The target is a nuclear transport factor 2 family protein from Actinomycetes: MPSNATATGPRVAGTVRPRDVSSLPRARPARWTGCMTDQISREDRRVAESDIARLVHTYCHRLDAGDFDAVAAMFEHATWQLSSEIVTTGSAEKTAVLQEAMMLHDGKPGTRHMVSNLVVDVAGDGQTARSLSYVLTSQVAPGFPLQLISQARYEDTFSNRNGQWRFASRVVHSDGVGDMSHHQKGAAG

The starting binder is a nanobody: QVQLQESGGGSVQAGGSLRLSCVASGSTSSIKLMDWYRQAPGKQRELVAGISRRGITYYGDFVKGRFTISRDNAKNTVYLQMDSLKPEDTAVYYCAAINYLSLEFRGAYWGHGTQVTVSS

This is the structural model for those sequences.
């Protein structure tokens, strides 16, 4: 299962922008000066949005490959809230969490996490960002015919570290689950 | 129900060592992670170390190689070997057992804590 960590609290989703006419090109001063703003350019914003979209999709590929070390590494500098009292902070801990929670069938979870409706909002200074997306998860496994097992929304934040975007937090908003018996290790007692 | 009992705390001079133990009893087969946390007066509880059932270990950044977590499955016991202790390590140390029902929900059980005091 993806890192469906318990929400750390409600977050105001990034600006959901209906058809945003303010994104149309504005006339730029004839000469760029460093004193105008510390705002990123429109082109740099689009590059950031593309890099962030890649992070969100790469997570799904790595998780569905059962490569939990690679998933945890993407969140090394991010927090996952495990309970009201426990927050994970390092990649090794996150790997331990995934390995103990996720079922594998011949080394694979048998899932497809399908992200859609991804909206990315990059802050004006280019140092932080947020995204909101839908995720549907299907699964097929031995003895388990293809079916949808989860519907959720990812609310993600990101930070820019030396020109490289990284996850900063994730809140998973579960809308509902189907039959999870072949994906998550259930509690026996 | 899981019950946790810490032991091995006490007073030691800076540079010294202590070995904490946490014995788990009850429904121990459901435990996926065993963690040590600490809390000094006026500070928030922080992760010291943890170990998964499969043996993956992890440590808080402040540990910097000074502490080692290990387990003895036959005794349902987790140990924290603390070396090169500093006055800043003075705190109550808590054992925690984490039972994963799903990635979205966790049951956590806590011990009563054991005091560690490091004097200069």
């Amino acid at each position: 299962m993806p890192s469906n960590a318990t929400a750390t609290g409600p977050r105001v989703a990034g600006t959901v922008r209906p058809r945003d006419v303010s994104s149309l090109p504005r006339a730029r001063p004839a000469r760029w000066t460093g004193c105008m703003t510390d705002q990123i350019s429109r082109e740099d914003r689009r590059v950031a949005e593309s890099d962030i979209a890649r992070l969100v999709h790469t997570y799904c590929h790595r998780l569905d490959a059962g490569d939990f070390d690679a998933v945890a590494a993407m969140f090394e500098h991010a927090t996952w809230q495990l309970s009201s009292e426990i927050v994970t902070t390092g990649s090794a801990e996150k790997t331990a969490v995934l390995q103990e929670a996720m079922m594998l069938h011949d080394g694979k979870p048998g899932t497809r996490h399908m992200v859609s409706n991804l909206v990315v909002d990059v802050a004006g200074d280019g140092q932080t960002a947020r995204s909101l997306s839908y995720v549907l998860t299907s699964q097929v496994a031995p003895g388990f015919p293809l079916q949808l097992i989860s519907q959720a929304r990812y609310e993600d934040t990101f930070s820019n570290r030396n020109g490289q975007w990284r996850f900063a937090s994730r809140v998973v908003h579960s809308d509902g689950v189907g039959d999870m018996s072949h994906h998550q290790k259930g509690a026996a007692g | 129900q899981v019950q946790l009992q810490e032991s091995g705390g006490g007073s030691v001079q800076a540079g010294g060592s202590l070995r904490l133990s946490c014995v788990a009893s009850g429904s121990t087969s459901s435990i996926k992670l065993m963690d040590w946390y600490r809390q000094a007066p006026g500070k928030q509880r922080e992760l010291v170390a943890g170990i998964s059932r499969r043996g993956i270990t992890y440590y808080g950044d402040f540990v910097k190689g000074r502490f080692t977590i290990s387990r003895d499955n036959a005794k349902n016991t987790v140990y924290l070997q603390m070396d090169s202790l500093k006055p800043e390590d003075t705190a109550v140390y808590y054992c925690a057992a984490i039972n994963y029902l799903s990635l979205e929900f966790r049951g956590a059980y806590w011990g009563h804590g054991t005091q560690v005091t490091v004097s200069s």

The site spans a target helix, around Ala92 to Ala101, and nearby strands bearing Leu82, Ile86 and Ser174. The binder's CDR1 and CDR2 loops lie against the helix, while CDR3 also reaches the strands. Numbering is sequential along each chain, not an antibody scheme.

All structures and binding changes here come from a computer model, not from measurement. Each mutant is built on the reference, the best design so far, and substitutions are always in the binder.

Problem: In CDR3, Asn99 has no steady partner, while Leu103 touches target Met1, Pro2 and Ala101. Is N99G/L103Q predicted to bind less or more avidly?

Solution: Less avidly. The mutant has no reliable pose, so contacts cannot explain why. Glycine may loosen the loop, and glutamine may suit nonpolar neighbours poorly.

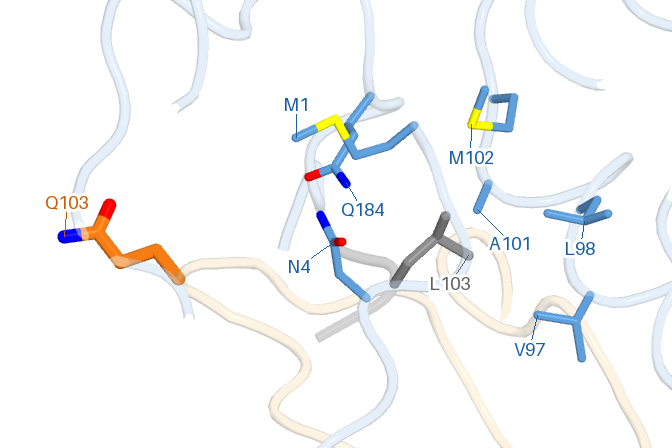
L103Q, overlaid on the earlier pose near target Met1 and Ala101, with the old side chain gray, the new one orange and target residues blue. Dashes in these pictures mark polar contacts in a single prediction; the text counts only contacts that most of the models share.

Problem: CDR2's Arg54 hydrogen-bonds to target Gln99 and Glu100 but sits near the like-charged Lys185. CDR3's Leu101 touches target Ala187. Does R54D/L101Q make a better binder?

Solution: No, it is predicted to be worse, and no convincing pose emerges. Aspartate might be repelled by target Glu100, though either substitution could be responsible.

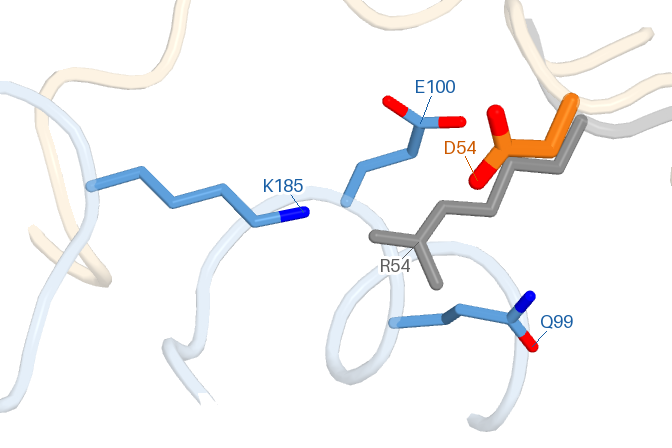
R54D with target Gln99, Glu100 and Lys185.

Problem: In CDR3, Tyr100 rests on target Leu82 and Val97, and Arg106 on Leu82. Evaluate Y100F/R106L against the reference.

Solution: It is predicted to outperform the reference by far, and replaces it. The pose shifts: Phe100 meets target Val97 and Ala101, and Leu106 covers Leu82, Ser83 and Ile86. Binder Leu103 gains target Leu63 and Trp80, and binder Glu104 gains Ala152. Shedding a hydroxyl and a charge plausibly lets the loop settle onto this largely hydrophobic surface.

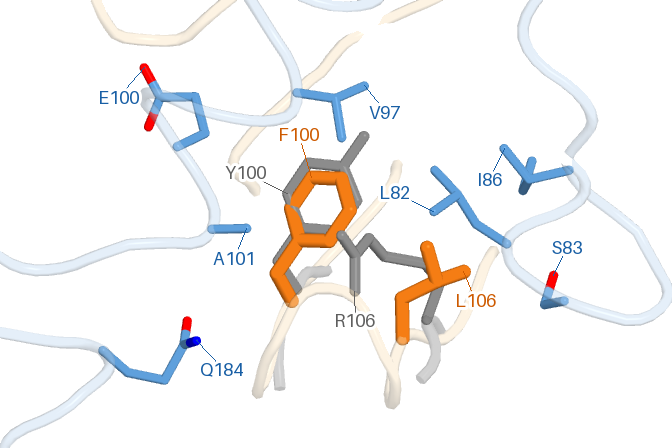
Y100F/R106L near target Leu82, Ile86 and Val97, with the earlier binder overlaid on the mutant's pose.

Problem: Leu101 grazes target Ala101, Met180, His183 and Gln184. Leu103 nestles among target Leu63, Trp80, Leu98, Ala101 and Met102. Is L101W/L103A a gain-of-affinity change?

Solution: No, predicted affinity falls sharply, with no dependable pose. Alanine probably underfills the hydrophobic pocket, and tryptophan may crowd its surroundings.

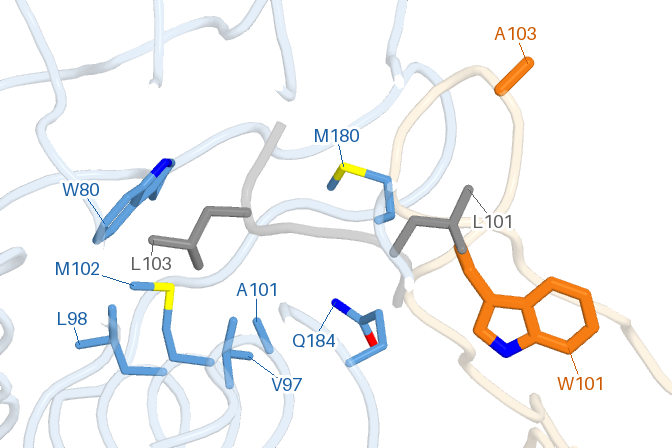
L101W/L103A, overlaid on the earlier pose near target Trp80, Leu98 and Met180.

Problem: In CDR2, Ile56 touches target Ala96, and Tyr58 lies across Ala92, Glu93 and Ala96. Does I56D/Y58W improve binding, or is it a liability?

Solution: It is a major predicted liability. Asp56 only brushes the helix, Trp58 misses target Ala92, and binder Leu106 loses target Ile86. A carboxylate is probably a poor partner for alanine's methyl group.

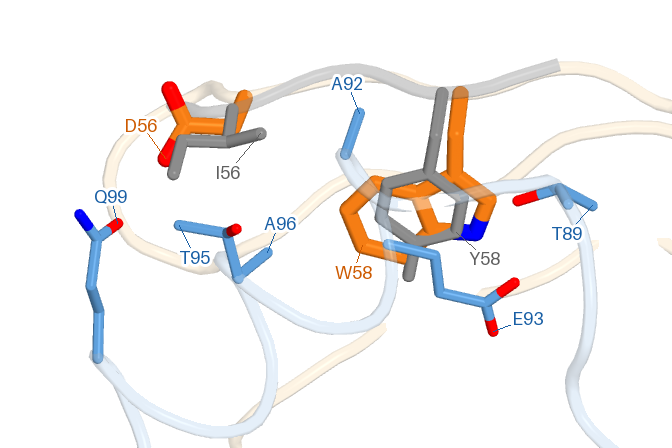
I56D/Y58W with target Ala92, Glu93 and Ala96.

Problem: CDR1's Leu33 skims target Ala96, Val97 and Glu100, while CDR3's Phe105 rests on Ser174 and Val177. Were the binder to carry L33H/F105I, how would it fare?

Solution: Likely far worse than the reference. The model finds no trustworthy pose, leaving the cause open.

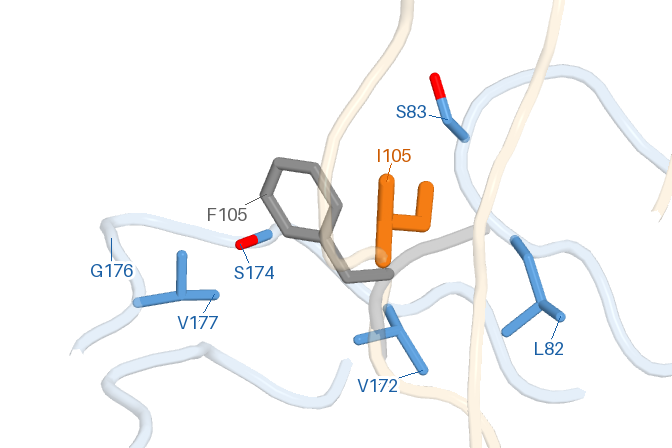
F105I with target Ser174, Gly176 and Val177.

Problem: Leu103 occupies the pocket by target Trp80, and Phe105 lies on target Ser174 and Val177. Should L103F/F105I bind less or more avidly?

Solution: Much less avidly, by prediction. The pose shifts, Phe103 keeps only target Leu98, and Ile105 moves to Leu82 and Ser83. Binder Glu104 loses its hydrogen bonds to target Tyr154 and Ser174. New CDR2 contacts, including a salt bridge from Arg53 to target Glu100, apparently cannot offset a displaced CDR3.

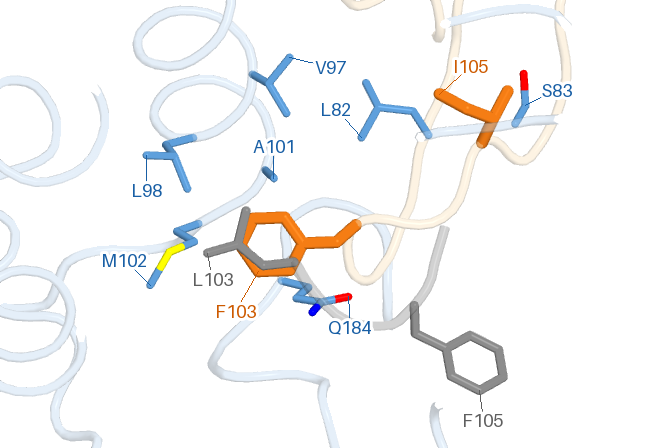
L103F/F105I with target Leu82, Ser83 and Leu98.

Problem: CDR2's Arg53 makes a backbone hydrogen bond to target Glu100, and Phe105 touches target Ser174 and Val177. Does R53S/F105H make a better binder?

Solution: Yes, the model prefers it, and it becomes the reference. His105 keeps those contacts and hydrogen-bonds to target Ser150, Ser174 and the Gly176 backbone. Binder Ser53 and Ser52 each add a hydrogen bond to target Glu100. Histidine's polar ring seems well matched to a serine-lined patch, although either substitution may contribute.

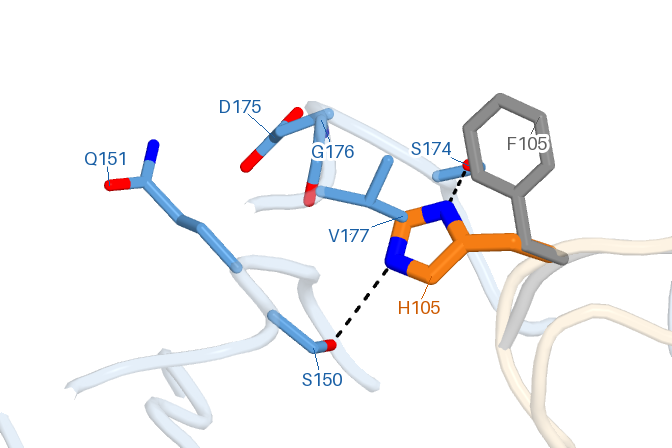
F105H with target Ser150, Ser174 and Gly176.

Problem: Ser53 hydrogen-bonds to target Glu100 through backbone and side chain, while CDR3's Gly107 has no steady partner. Evaluate S53R/G107I against the reference.

Solution: It probably outperforms the reference, and is carried forward. Arg53 keeps only the backbone bond, binder Ser52 loses its hydrogen bond, and Ile107 makes no lasting target contact. The contacts do not explain the gain, but replacing glycine might stiffen CDR3.

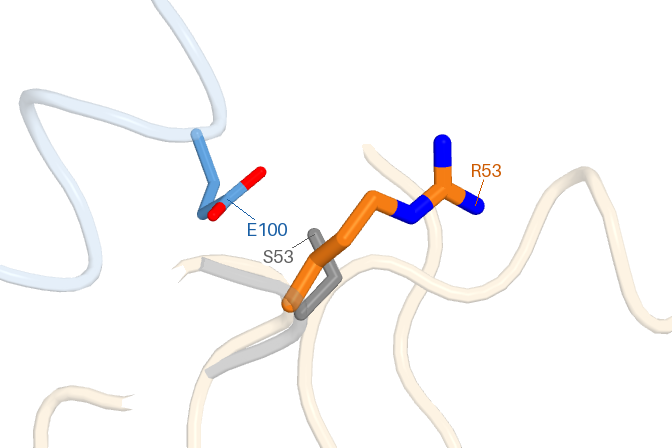
S53R with target Glu100.

Problem: Leu101 makes a backbone hydrogen bond to target Gln184, and Leu103 contacts target Leu63, Trp80, Leu98 and Ala101. Is L101M/L103Y a gain-of-affinity change?

Solution: No, modelled affinity drops steeply. The pose shifts, both new residues only graze the target, and binder Glu104 loses target Ala152, Tyr154 and Ser174. Tyrosine, like phenylalanine, may be too bulky for the pocket.

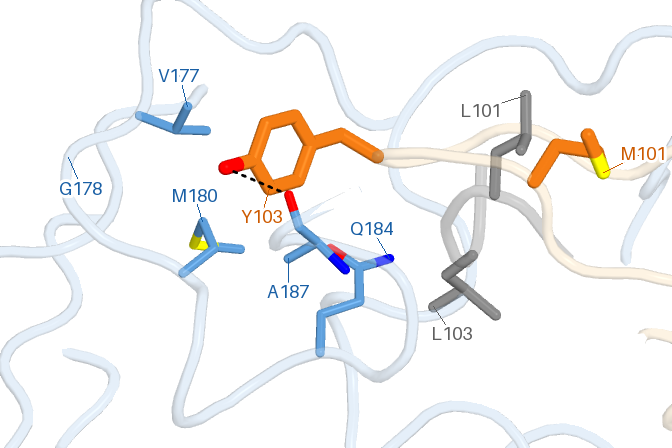
L101M/L103Y near target Met180 and Gln184, with the earlier binder overlaid on the mutant's pose.

Problem: Arg54 leans on target Gln99 and makes a backbone hydrogen bond to Glu100. Leu103 sits against target Leu63, Trp80, Leu98 and Ala101. Does R54L/L103T improve binding, or is it a liability?

Solution: It is a predicted liability. Leu54 preserves arginine's contacts, whereas Thr103 reaches only target Met102. That points to threonine being too short and polar for the pocket.

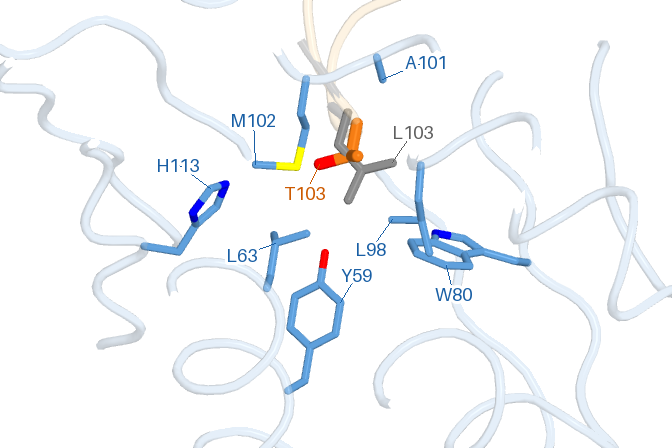
L103T with target Leu63, Trp80, Leu98 and Met102.

Problem: Phe100 contacts target Val97, Glu100 and Ala101, with a backbone hydrogen bond to Gln184. Leu106 covers target Leu82, Ser83 and Ile86. How would a binder carrying F100Y/L106A fare?

Solution: Likely worse than the reference. Tyr100 gains target Leu82 but loses Glu100 and the Gln184 bond. Ala106 hardly reaches its patch, so lost hydrophobic cover is a plausible cost.

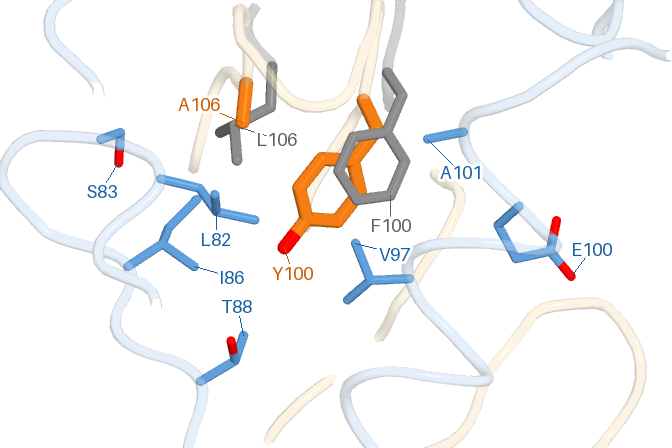
F100Y/L106A with target Leu82, Ile86 and Val97.

Problem: Leu33 lightly touches target Ala96, Val97 and Glu100, while Arg54 engages Gln99 and Glu100. Is L33F/R54K expected to bind less or more avidly?

Solution: Far less avidly, the model suggests. Phe33 presses more closely on the helix, but binder positions 52 to 54 lose their hold on target Glu100, and Lys54 sits near target Lys185. The larger ring may push CDR2 away.

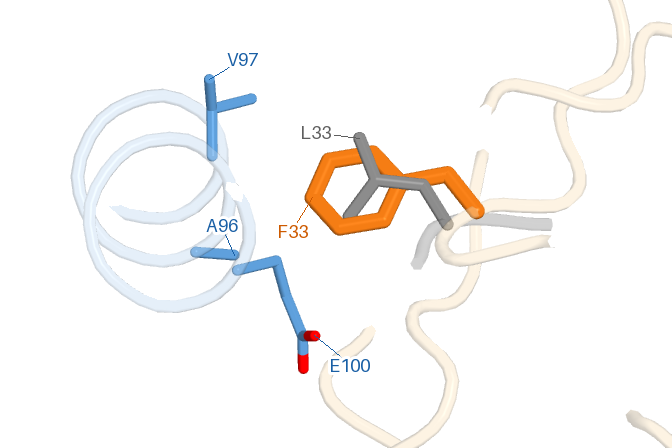
L33F with target Ala96, Val97 and Glu100.

Problem: CDR2's Ser52 rests on target Glu100, and Tyr58 spans Ala92, Glu93 and Ala96. Does S52G/Y58M make a better binder?

Solution: No, a much worse one in the model. Gly52 scarcely touches target Glu100, Met58 keeps only Glu93, and binder Lys32 and Arg54 lose their links to Glu100. The helix seems to lose support at both positions.

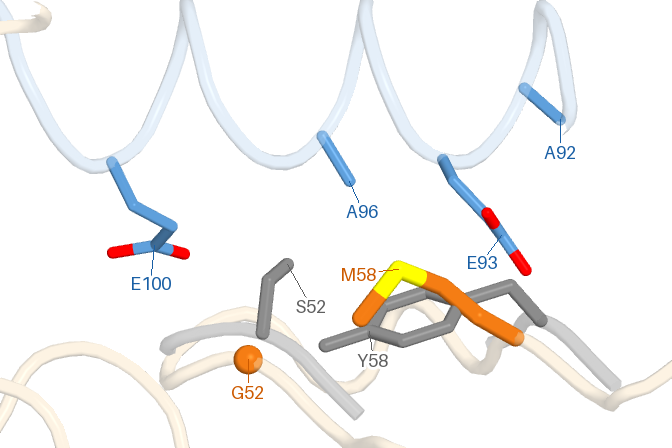
S52G/Y58M with target Ala92, Glu93, Ala96 and Glu100.

Problem: Leu33 brushes target Ala96, Val97 and Glu100, and Ser52 touches Glu100. Evaluate L33F/S52W against the reference.

Solution: It is predicted to underperform badly. Phe33 meets target Val97, and Trp52 meets Glu93, Ala96 and Val97. Binder Arg53 gains a salt bridge to target Glu100, but it and Arg54 lose their backbone bonds there. The added bulk probably pries CDR2 out of place.

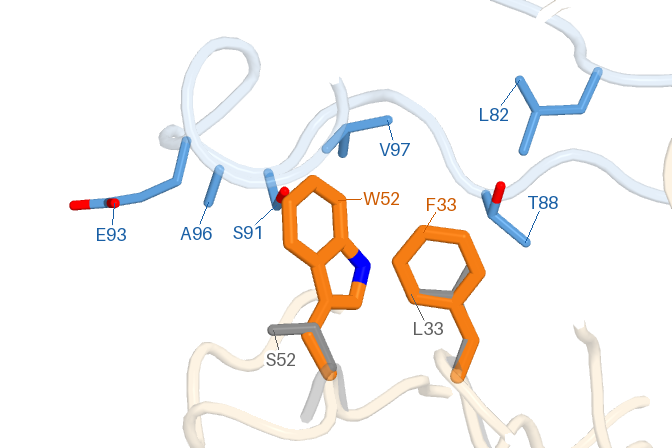
L33F/S52W near target Glu93, Ala96 and Val97, with the earlier binder overlaid on the mutant's pose.

Problem: CDR3's Ser102 grazes several target residues, including Met180 and Gln184. Glu104 touches target Ala152, Tyr154 and Val172, hydrogen-bonding to Tyr154 and, through backbone, Ser174. Is S102A/E104D a gain-of-affinity change?

Solution: No, computed affinity is greatly reduced. Ala102 remains marginal, while Asp104 keeps only target Val172. Aspartate has the same charge but is one carbon shorter, and probably cannot reach Tyr154.

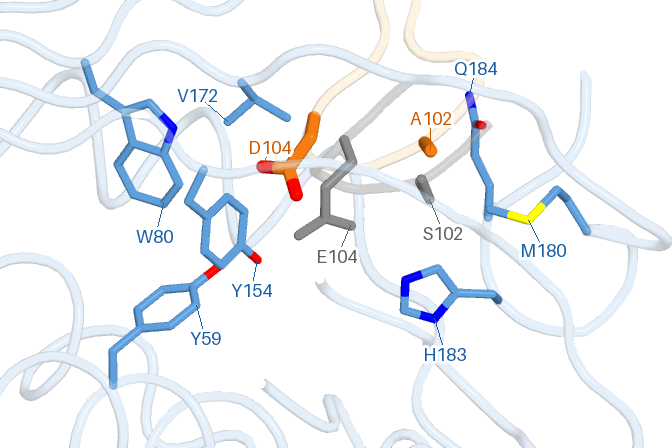
S102A/E104D with target Tyr154, Val172 and Met180.

Problem: Phe100 lies on target Val97, Glu100 and Ala101, and both it and Leu101 make backbone hydrogen bonds to Gln184. Does F100W/L101T improve binding, or is it a liability?

Solution: It is a severe predicted liability. Without a credible pose the cause is uncertain, though tryptophan may be oversized here.

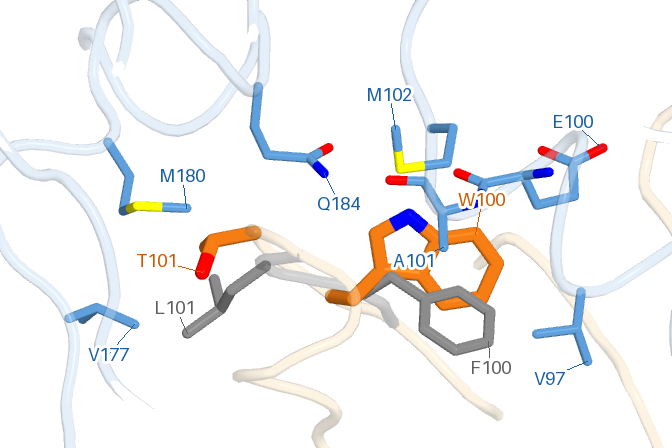
F100W/L101T, overlaid on the earlier pose near target Val97, Ala101 and Gln184.

The best design carries Y100F/F105H/R106L/G107I. It is predicted to bind far better than the starting nanobody, with a confidently modelled interface.

Its sequence is: QVQLQESGGGSVQAGGSLRLSCVASGSTSSIKLMDWYRQAPGKQRELVAGISRRGITYYGDFVKGRFTISRDNAKNTVYLQMDSLKPEDTAVYYCAAINFLSLEHLIAYWGHGTQVTVSS

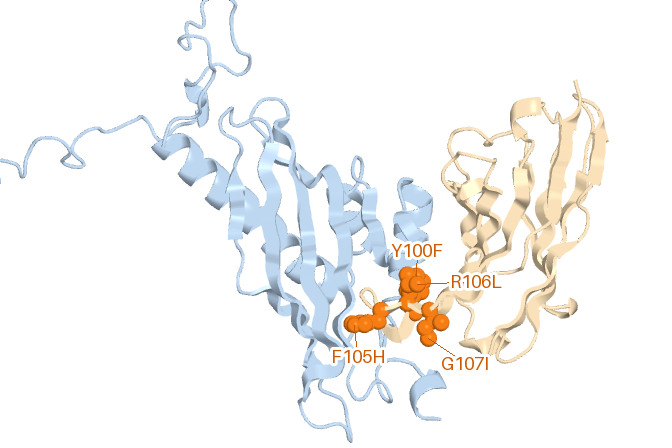
The whole final complex, with the target pale blue, the binder pale orange and side chains that differ from the start as orange spheres.

Because substitutions come in pairs, single-position preferences are inferences. The predictions favor a CDR3 that alternates hydrophobic packing with hydrogen bonding. Phe100 suits target Val97 and Ala101, a leucine-sized residue at 103 fills the Leu63, Trp80 and Leu98 pocket, and Leu106 covers Leu82 and Ile86. Between them, Glu104 has the length to reach target Tyr154, and His105 offers a polar ring to the Ser174 and Gly176 patch. Ile107 accompanies a gain without steady target contact.

Along the target helix, the predictions favor a small Ser52, nonpolar Ile56 and aromatic Tyr58, with backbone bonds from binder positions 53 and 54 to target Glu100. They disfavor mutants with rings at 33 or 52, aspartate at 54 or 56, shorter side chains at 104 or 106, or any tested replacement of Leu101 or Leu103.